Changing a nanobody against an archaeal ribosomal protein L7Ae, one variant at a time

The target is the 50S ribosomal protein L7Ae from Candidatus Lokiarchaeota, possibly one domain of it. L7Ae proteins are best known for binding kink-turns in RNA. The binder is a nanobody, a single antibody domain that usually meets its target through three loops, CDR1, CDR2 and CDR3. Every structure and every change in binding described here is computed by prediction, not measured at the bench, and whether any of these designs really binds is unknown. Residues are numbered sequentially along each chain as shown.

Target sequence: MSYVDYDVPDALKNKVLDFVKNTVKKNGRIKKGMNECTKSIERSKAKLVVIASDISPAEIVMHLPPIAQEKKIPYVFVNTKAELGKAAEIHTPCSALAILEFDKSIEADFKEILKQTSNLRK

Starting design: DVQLVESGGGLVQPGGSLRLSCAASESLSKFILMAWYRQGPGEQRELVAVISRAGFARYADSVKGRFTISRDNAKNMVYLLMSNLRPEDTAVYYCNRITGGPWGQGTQVTVSS

The predicted pose of the binder on its target:
């Protein structure tokens, strides 16, 4: 897809999905969907942006990487909107989401995700 | 609401180039993302390029490598440099914020031999 600008290994994709799920389970704060994700990035509230790789047409989400780069907010790709929706515990596919707040118990997982995404984008 | 005025369109032969301009009525510094869209005859309006305030850009696959979006925040201008134009690039081109808002009249680009 034209908006996917770096390759993410399957192991990292799985860590990201687990992190989304654990954020929800531990009463963290996630904004779901393209519009809410965009707002969270613009307002510098997002700590991580997760984008599905199977969005068609690509125009729906192709602005998310440049706005995240502008705000210096990390973004990462997972395989499908179906699996992202499932990780976020919603009954519909999720094209993108932003993680705003998460419990300190999963902070080490967050930092590992940031480290790996930073290495891949360079 | 911001007012946007597109210009620079015209009739051009295949392989030719055009530079479109978009003048904004207020400071572009307020808008982190600006975009160019186009609408061909009988088609829906489609996004062709986006650019952030700092200059990070993305392009639709159909125009990647041929079009360049840029912005001059000091002059409140957004530009689209179109190269190696093809008949399928024929459309009315519009600029706007990615979050929407009122559309301008657009500028017609016609690529024809």
């Amino acid at each position: 897809m034209s908006y996917v600008d770096y390759d993410v290994p399957d192991a990292l994709k799985n860590k990201v999905l687990d992190f989304v799920k654990n954020t929800v389970k531990k009463n963290g704060r996630i904004k779901k969907g393209m519009n809410e994700c965009t707002k969270s990035i613009e307002r510098s509230k997002a700590k991580l942006v997760v984008i599905a790789s199977d969005i068609s047409p690509a125009e729906i989400v192709m602005h998310l990487p440049p706005i995240a780069q502008e705000k210096k907010i990390p973004y990462v790709f997972v395989n499908t909107k179906a699996e992202l929706g499932k990780a976020a515990e919603i009954h519909t596919p999720c094209s993108a989401l932003a993680i705003l707040e998460f419990d300190k118990s999963i902070e080490a997982d967050f930092k590992e995700i940031l480290k790996q995404t930073s290495n891949l984008r360079k | 609401d911001v007012q946007l005025v597109e210009s620079g369109g015209g009739l051009v032969q295949p392989g030719g180039s055009l530079r479109l301009s978009c003048a904004a009525s207020e400071s572009l510094s307020k808008f982190i993302l600006m975009a160019w869209y186009r609408q061909g005859p009988g088609e829906q309006r489609e996004l062709v390029a986006v650019i952030s305030r700092a200059g990070f850009a993305r392009y639709a696959d159909s125009v990647k490598g041929r079009f360049t979006i840029s912005r001059d925040n000091a002059k409140n201008m957004v530009y689209l440099l179109m190269s190696n134009l093809r008949p399928e690039d024929t459309a009315v081109y519009y600029c706007n914020r990615i979050t929407g808002g009122p559309w301008g009249q657009g500028t017609q680009v016609t690529v024809s031999s």

The starting design has a short CDR3, with Ile98 and Thr99 near its middle. Its CDR1 carries the greasy stretch Ile32-Leu33-Met34, and its CDR2 runs from Val50 to about Tyr59, mixing small, aromatic and charged side chains. The model finds no dependable way to dock it, so no starting contact can be described with any trust. Each variant below is built on the running best, the most favorable design up to that point, which at first is this one.

1. The first variant makes one change in CDR3, isoleucine 98 to valine. With no reliable placement, there is no old contact to assign to Ile98. The change is predicted to be tolerated, with no real difference in affinity, and the starting design remains the running best. Val98 has no trustworthy contact either. The two side chains are both aliphatic and differ little in size, so a small effect is unsurprising, but without a settled complex this says little about the position.

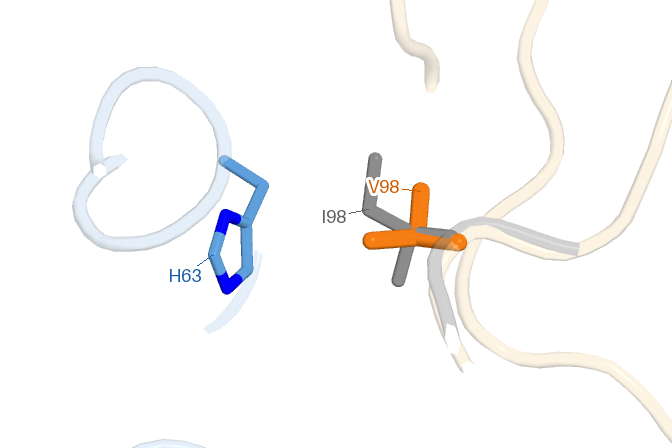
Close-up of isoleucine 98 to valine, with the old side chain in gray, the new one in orange and the target's His63 in blue. These views use one predicted model apiece and draw its polar contacts as dashes; the text counts only contacts that most of the models share.

2. The second variant combines three changes: isoleucine 32 to leucine in CDR1, alanine 54 to histidine in CDR2, and isoleucine 98 to phenylalanine in CDR3. None of the old residues has a contact that can be relied on. Together the changes are predicted to be advantageous, and this variant becomes the running best. The complex now has a definite arrangement. Leu32 lies against the target's Ile67, Glu70 and Lys71. His54 meets the target's Glu70 with a hydrogen bond from its side chain, another from its backbone, and close packing. Phe98 rests on the target's His63. These contacts plausibly support one another, but the variant cannot show which change matters most.

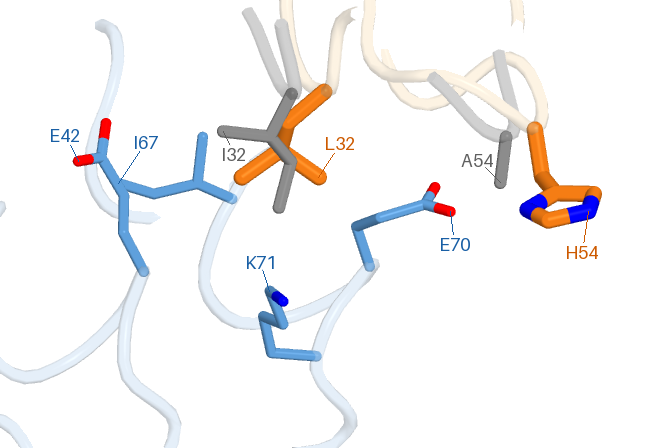
Close-up of isoleucine 32 to leucine and alanine 54 to histidine, near the target's Glu42, Ile67, Glu70 and Lys71.

3. Next, at the end of CDR2, comes tyrosine 59 to methionine. Tyr59 sits at the edge of the interface, just grazing the target's Ser2 and Met62. Predicted affinity is higher, and the change is carried forward in the new running best. Met59 still makes only slight contact with the target's Met62 and none with Ser2. Elsewhere, the binder's Glu46 no longer lies close to the target's Glu59, which removes a pairing of like charges. That may help, though the direct contacts at position 59 do not explain the gain.

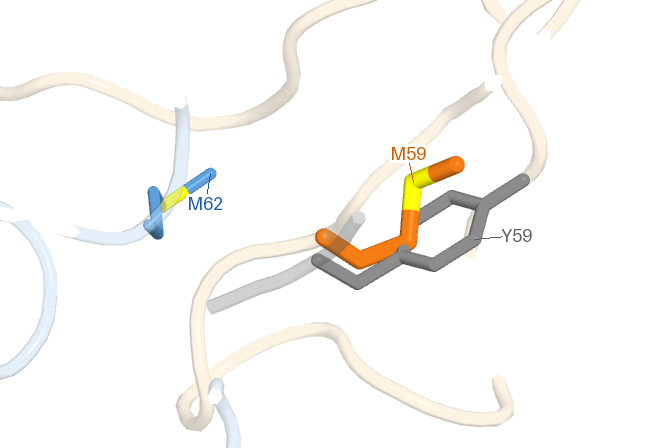
Close-up of tyrosine 59 to methionine, beside the target's Met62.

4. This variant returns to CDR1 with leucine 33 to phenylalanine. Leu33 packs against the target's Ile67, one greasy side chain on another. The change is predicted to be severely damaging, so the running best keeps Leu33. The model loses its dependable placement altogether, leaving no new contacts to read. Since phenylalanine is also hydrophobic, the likelier problem is its larger, flat ring in a space that suits leucine.

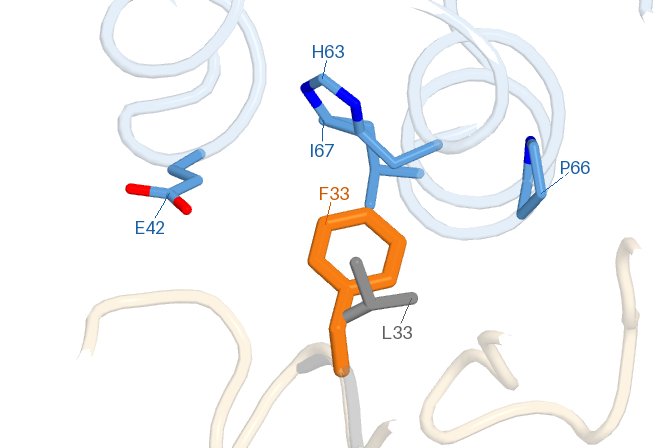
Close-up of leucine 33 to phenylalanine, laid onto the earlier design's pose, with the target's Glu42, His63, Pro66 and Ile67.

5. Three changes come together here: arginine 58 to tyrosine and methionine 59 to glycine in CDR2, and phenylalanine 98 to proline in CDR3. Arg58 lies along the target's Asp5, Met62 and Pro66, forms a salt bridge with Asp5 and hydrogen-bonds to Gln69. Met59 lightly touches Met62, and Phe98 covers His63. Predicted affinity is much lower, and the running best is unchanged. No reliable complex remains. Between them, the changes remove a charge, a flexible greasy side chain and an aromatic ring, so the loss cannot be pinned on any one of them.

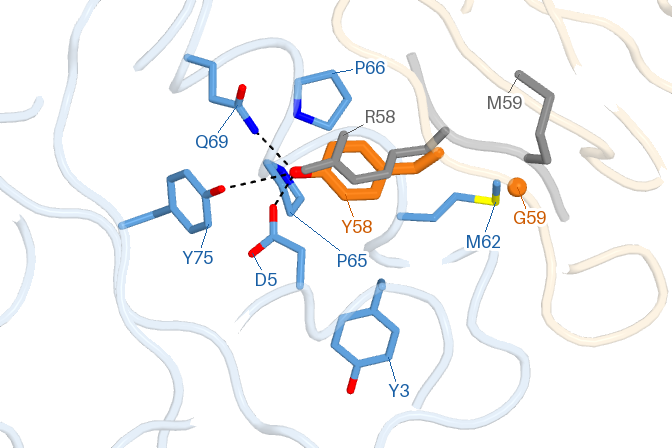
Close-up of arginine 58 to tyrosine and methionine 59 to glycine, with the target's Tyr3, Asp5, Met62, Pro65, Pro66, Gln69 and Tyr75.

6. Alanine 57 to phenylalanine, in CDR2, puts a large aromatic side chain where a very small one had been. Ala57 has only a light touch on the target's Pro66. The change is predicted to be tolerated, leaving affinity about level, and Ala57 stays in the running best. Phe57 does no more than Ala57 did, brushing the same proline. Around it, Leu47 gains packing on the target's Glu59 while Ala60 loses it, and Arg58 picks up a hydrogen bond to Tyr75. The added ring probably finds little target surface to cover.

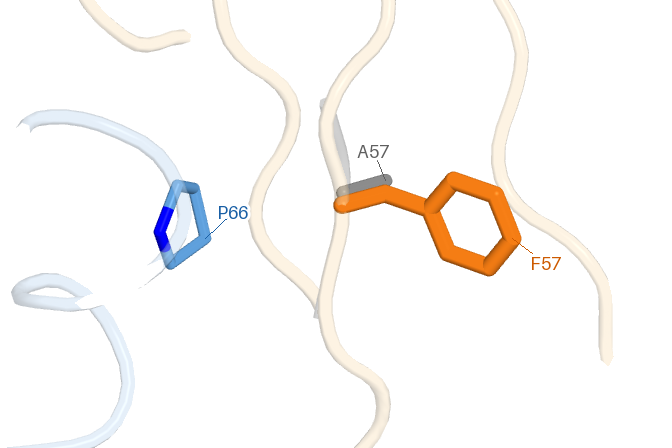
Close-up of alanine 57 to phenylalanine, near the target's Pro66.

7. Here arginine 58 to tryptophan is tried alone. The arginine has the contacts already described: packing on the target's Asp5, Met62 and Pro66, the salt bridge with Asp5, and the hydrogen bond to Gln69. The change is predicted to be highly damaging, and the running best retains Arg58. The model no longer settles on a way to dock the binder, so Trp58 has no contacts to report. A broad, rigid ring system probably fits poorly here, even with Met62 and Pro66 nearby to offer greasy surface.

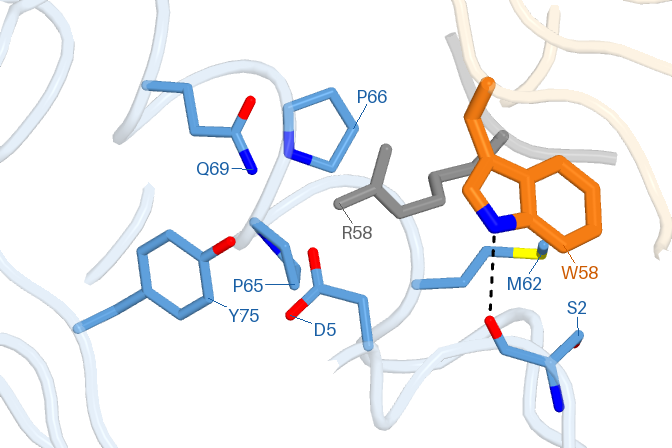
Close-up of arginine 58 to tryptophan, with the target's Ser2, Asp5, Met62, Pro65, Pro66, Gln69 and Tyr75.

8. Leucine 32 to arginine changes the character of CDR1 at a central contact. In the running best, Leu32 packs against the target's Glu42, Ile67, Glu70 and Lys71. Predicted affinity is lower, and the leucine is kept. Arg32 retains only a faint contact with Glu42. Glu46 again lies near the target's Glu59, Leu47 takes over packing on Glu59 from Ala60, and Asp61 now packs on Met1. The most likely cost is the greasy contact with Ile67, and the new positive charge has Lys71 as an unhelpful neighbor.

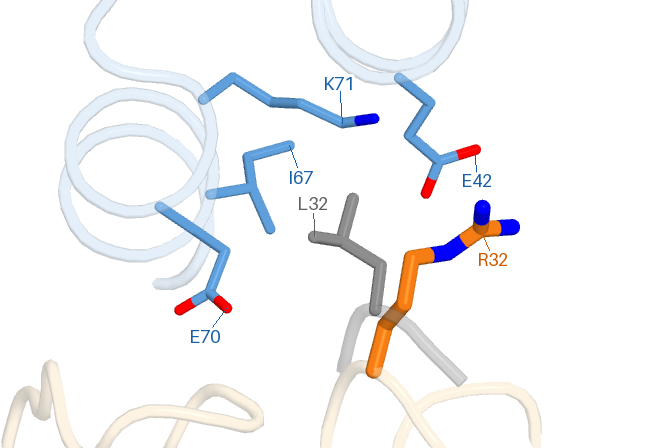
Close-up of leucine 32 to arginine, with the target's Glu42, Ile67, Glu70 and Lys71.

9. This variant makes three changes in CDR2: glycine 55 to asparagine, phenylalanine 56 to glutamine, and arginine 58 to threonine. Gly55 has no lasting contact with the target. Phe56 covers Pro66, Gln69 and Glu70, while Arg58 holds the contacts with Asp5, Met62, Pro66 and Gln69. The combination is predicted to be damaging, and the running best stands. Asn55 also makes no steady contact, and Gln56 keeps Pro66 and Gln69 but loses Glu70. Thr58 packs on Tyr3, Met62 and Pro66, and its side chain hydrogen-bonds to the backbone of Met62. Farther away, Leu32 loses Lys71 and Asp61 loses a hydrogen bond to Ser2. Swapping an aromatic ring for a polar chain at 56 may contribute, but the three effects cannot be separated.

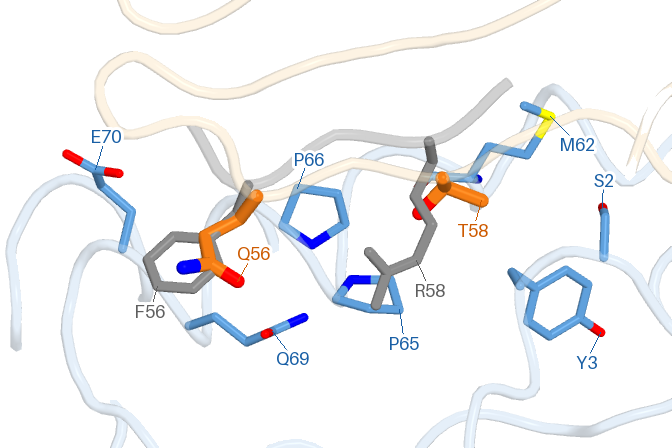
Close-up of arginine 58 to threonine and phenylalanine 56 to glutamine, with the target's Ser2, Tyr3, Met62, Pro65, Pro66, Gln69 and Glu70.

10. In CDR3, threonine 99 to serine trims away one methyl group. Thr99 only skims the target's Glu42. The change is predicted to be tolerated, with affinity essentially unchanged, and Thr99 remains. Ser99 has no steady contact with the target, while Ser52 gains some packing on Pro66. So slight a contact probably contributed little to begin with.

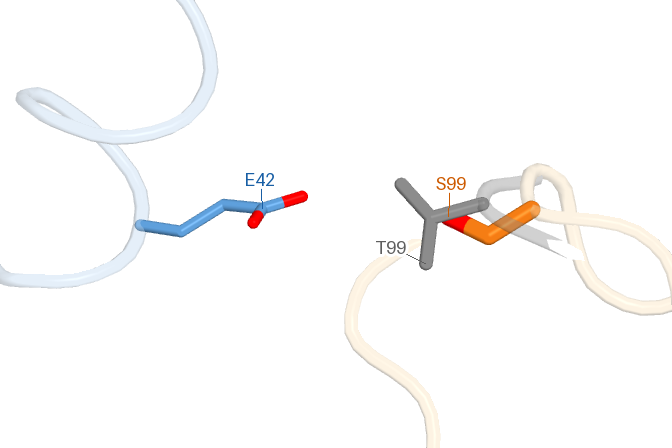
Close-up of threonine 99 to serine, near the target's Glu42.

11. Phenylalanine 98 to isoleucine keeps a hydrophobic side chain in CDR3 but removes the ring. Phe98 rests on the target's His63. Predicted affinity is lower, and the running best keeps the phenylalanine. Ile98 makes no lasting contact with the target. Leu47 gains packing on Glu59 and Arg58 a hydrogen bond to Tyr75, yet neither appears to compensate. The likely reason is the loss of the aromatic ring that covered His63.

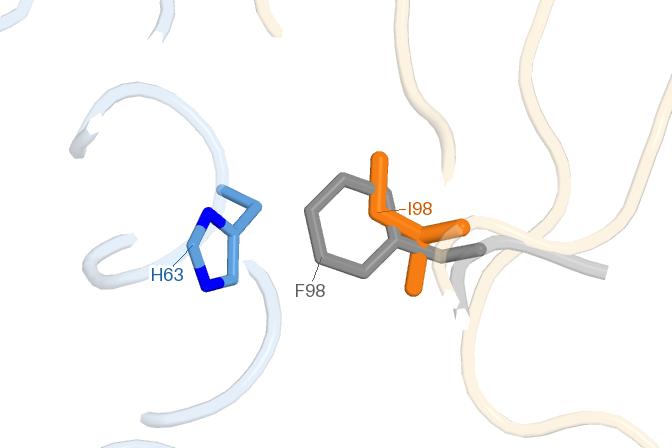
Close-up of phenylalanine 98 to isoleucine, beside the target's His63.

12. Histidine 54 to proline tests one of the most connected residues of CDR2. His54 packs on the target's Glu70 and hydrogen-bonds to it through both side chain and backbone. The change is predicted to be strongly damaging, and His54 stays. The model can no longer place the binder dependably. Proline's side chain is rigid and has no polar group to offer Glu70, which probably accounts for at least part of the loss.

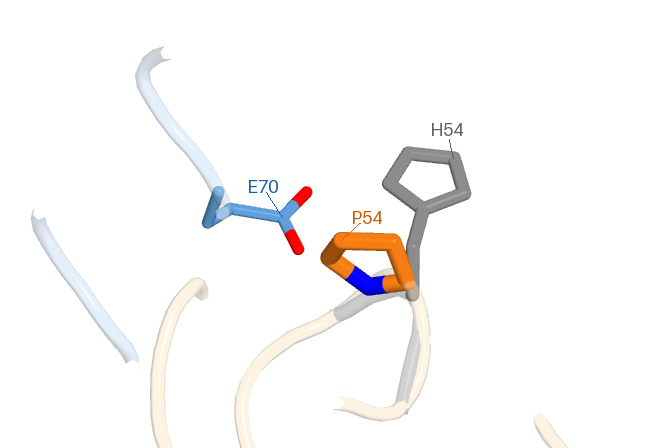
Close-up of histidine 54 to proline, laid onto the earlier design's pose, with the target's Glu70.

13. Three aromatic substitutions are made together: leucine 32 to phenylalanine, phenylalanine 56 to tyrosine, and phenylalanine 98 to histidine. Leu32 packs on the target's Glu42, Ile67, Glu70 and Lys71; Phe56 on Pro66, Gln69 and Glu70; and Phe98 on His63. Predicted affinity is far lower, and none of the three is adopted. No trustworthy contacts survive. Each new side chain differs in size or polarity from the one it replaces, but this variant alone cannot say which difference does the harm.

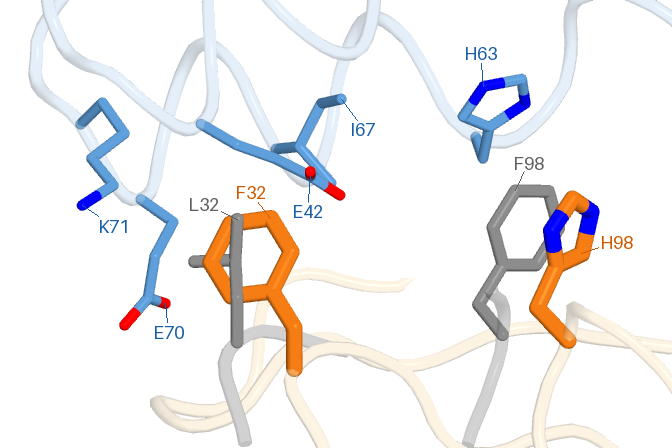
Close-up of leucine 32 to phenylalanine and phenylalanine 98 to histidine, with the target's Glu42, His63, Ile67, Glu70 and Lys71.

14. Phenylalanine 98 to histidine now appears by itself. As before, the phenylalanine lies on the target's His63. The change is predicted to be tolerated, roughly matching the running best, which keeps Phe98. His98 still packs on His63, and Leu47 gains a contact with Glu59. A second aromatic ring seems able to do the same job. On its own, then, this change does not account for the collapse of the previous variant; suspicion shifts to positions 32 and 56, or to the combination.

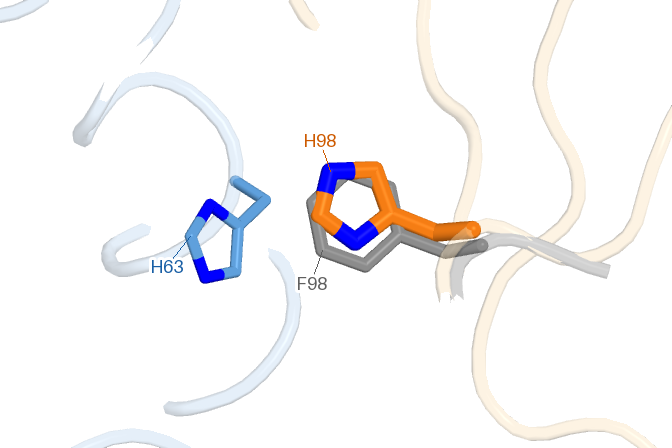
Close-up of phenylalanine 98 to histidine, beside the target's His63.

15. Threonine 99 to histidine puts a much larger side chain at the CDR3 position that only skims the target's Glu42. The outcome is neutral: the change is predicted to be tolerated, and Thr99 is retained. His99 makes no steady contact. Like serine before it, it suggests that this position lies largely outside the working interface.

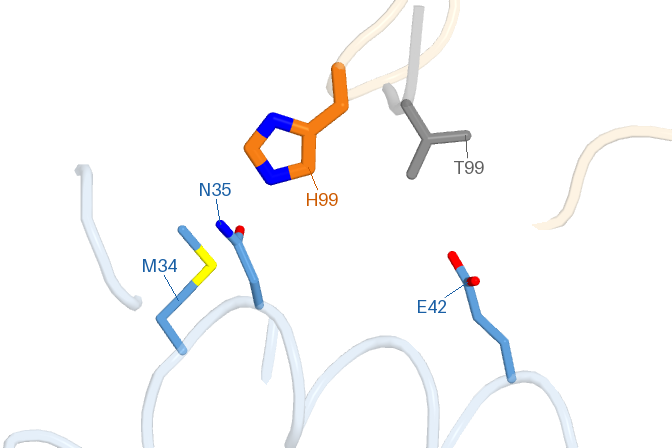
Close-up of threonine 99 to histidine, with the target's Met34, Asn35 and Glu42.

16. Serine 52 to histidine enlarges a small CDR2 residue. Ser52 packs closely on the target's Glu70 and hydrogen-bonds to it. The change is predicted to be very damaging, and the running best keeps the serine. The docked arrangement is lost. Histidine can also form hydrogen bonds, so its greater bulk is the likelier problem.

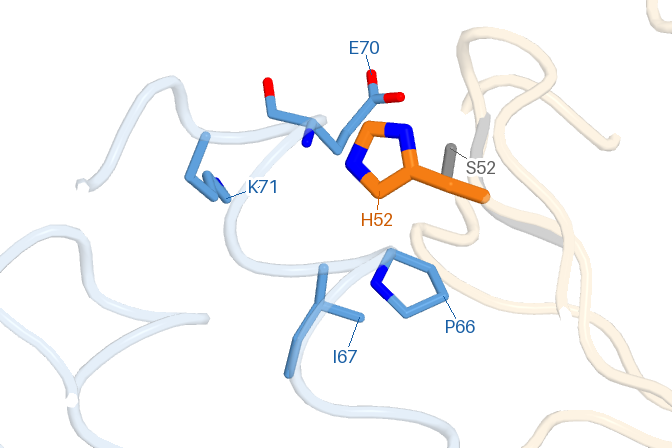
Close-up of serine 52 to histidine, laid onto the earlier design's pose, with the target's Pro66, Ile67, Glu70 and Lys71.

17. Arginine 58 to alanine cuts the long charged side chain back to a single methyl group. At stake are the salt bridge with the target's Asp5, the hydrogen bond to Gln69, and the packing on Asp5, Met62 and Pro66. The change is predicted to be highly advantageous, by a wide margin, and this variant becomes the running best. Ala58 keeps the packing on Met62 and Pro66 and gives up the rest. Leu47 gains packing on Glu59, although Glu46 again sits near that like-charged residue. A small, uncharged side chain probably suits the greasy surface of Met62 and Pro66 better, and the arginine's polar contacts seem not to have repaid their cost.

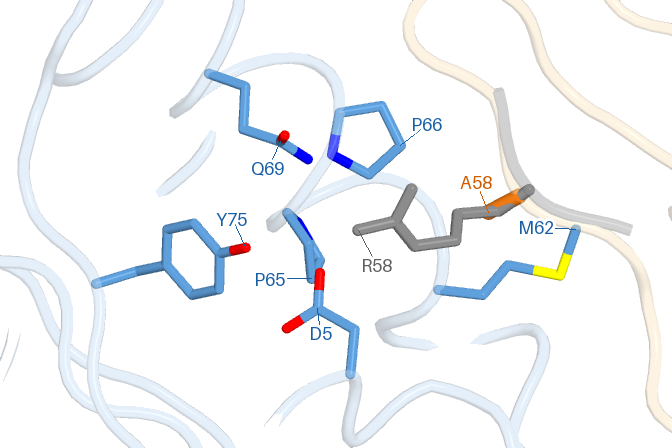
Close-up of arginine 58 to alanine, with the target's Asp5, Met62, Pro65, Pro66, Gln69 and Tyr75.

This last variant is the overall best. It carries five changes from the start: leucine 32, histidine 54, alanine 58, methionine 59 and phenylalanine 98. Its predicted interface is well defined, and its predicted affinity is far higher than that of the starting design.

Final design: DVQLVESGGGLVQPGGSLRLSCAASESLSKFLLMAWYRQGPGEQRELVAVISRHGFAAMADSVKGRFTISRDNAKNMVYLLMSNLRPEDTAVYYCNRFTGGPWGQGTQVTVSS

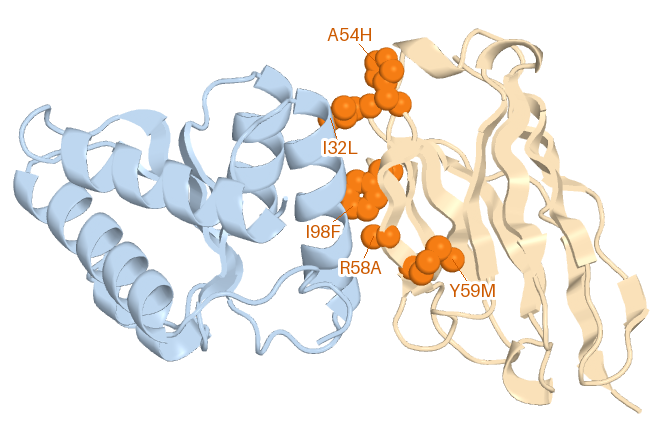
The whole final complex, with the target in pale blue, the binder in pale orange, and the side chains that differ from the start as orange spheres.

What this target wants from a binder, as far as the predictions go, is a close fit over a helical surface where greasy residues (Met62, Pro66, Ile67) alternate with acidic ones (Glu59, Glu70), with His63 among them. In CDR1, they favor leucine at 32 and 33, facing Ile67. Arginine at 32 weakens the design and phenylalanine at 33 undoes it; phenylalanine at 32 is suspect, having failed only in company.

In CDR2, Glu70 is the main polar anchor. The predictions favor a small serine at 52 and a histidine at 54, and disfavor histidine at 52 and proline at 54. Arg53 also forms a salt bridge with Glu70 in the final design, though it was never varied. Phe56 covers Pro66, Gln69 and Glu70; replacing it with glutamine or tyrosine coincided with losses, but always alongside other changes. Position 58 favors alanine. Tryptophan there is badly disfavored, while tyrosine and threonine appeared only in losing combinations. At 59, methionine is preferred to tyrosine for reasons the contacts leave unclear.

In CDR3, position 98 calls for an aromatic side chain over His63: phenylalanine and histidine serve about equally, and isoleucine does worse. Positions 57 and 99 tolerate what was tried and offer little to gain. At the edge, Asp61 and Lys64 hydrogen-bond to the target's Ser2 and look worth keeping, though neither was tested. The broader lesson is that the predictions reward side chains that fit this surface over those that are merely larger or more charged: even a salt bridge can be worth giving up for a small residue that sits well.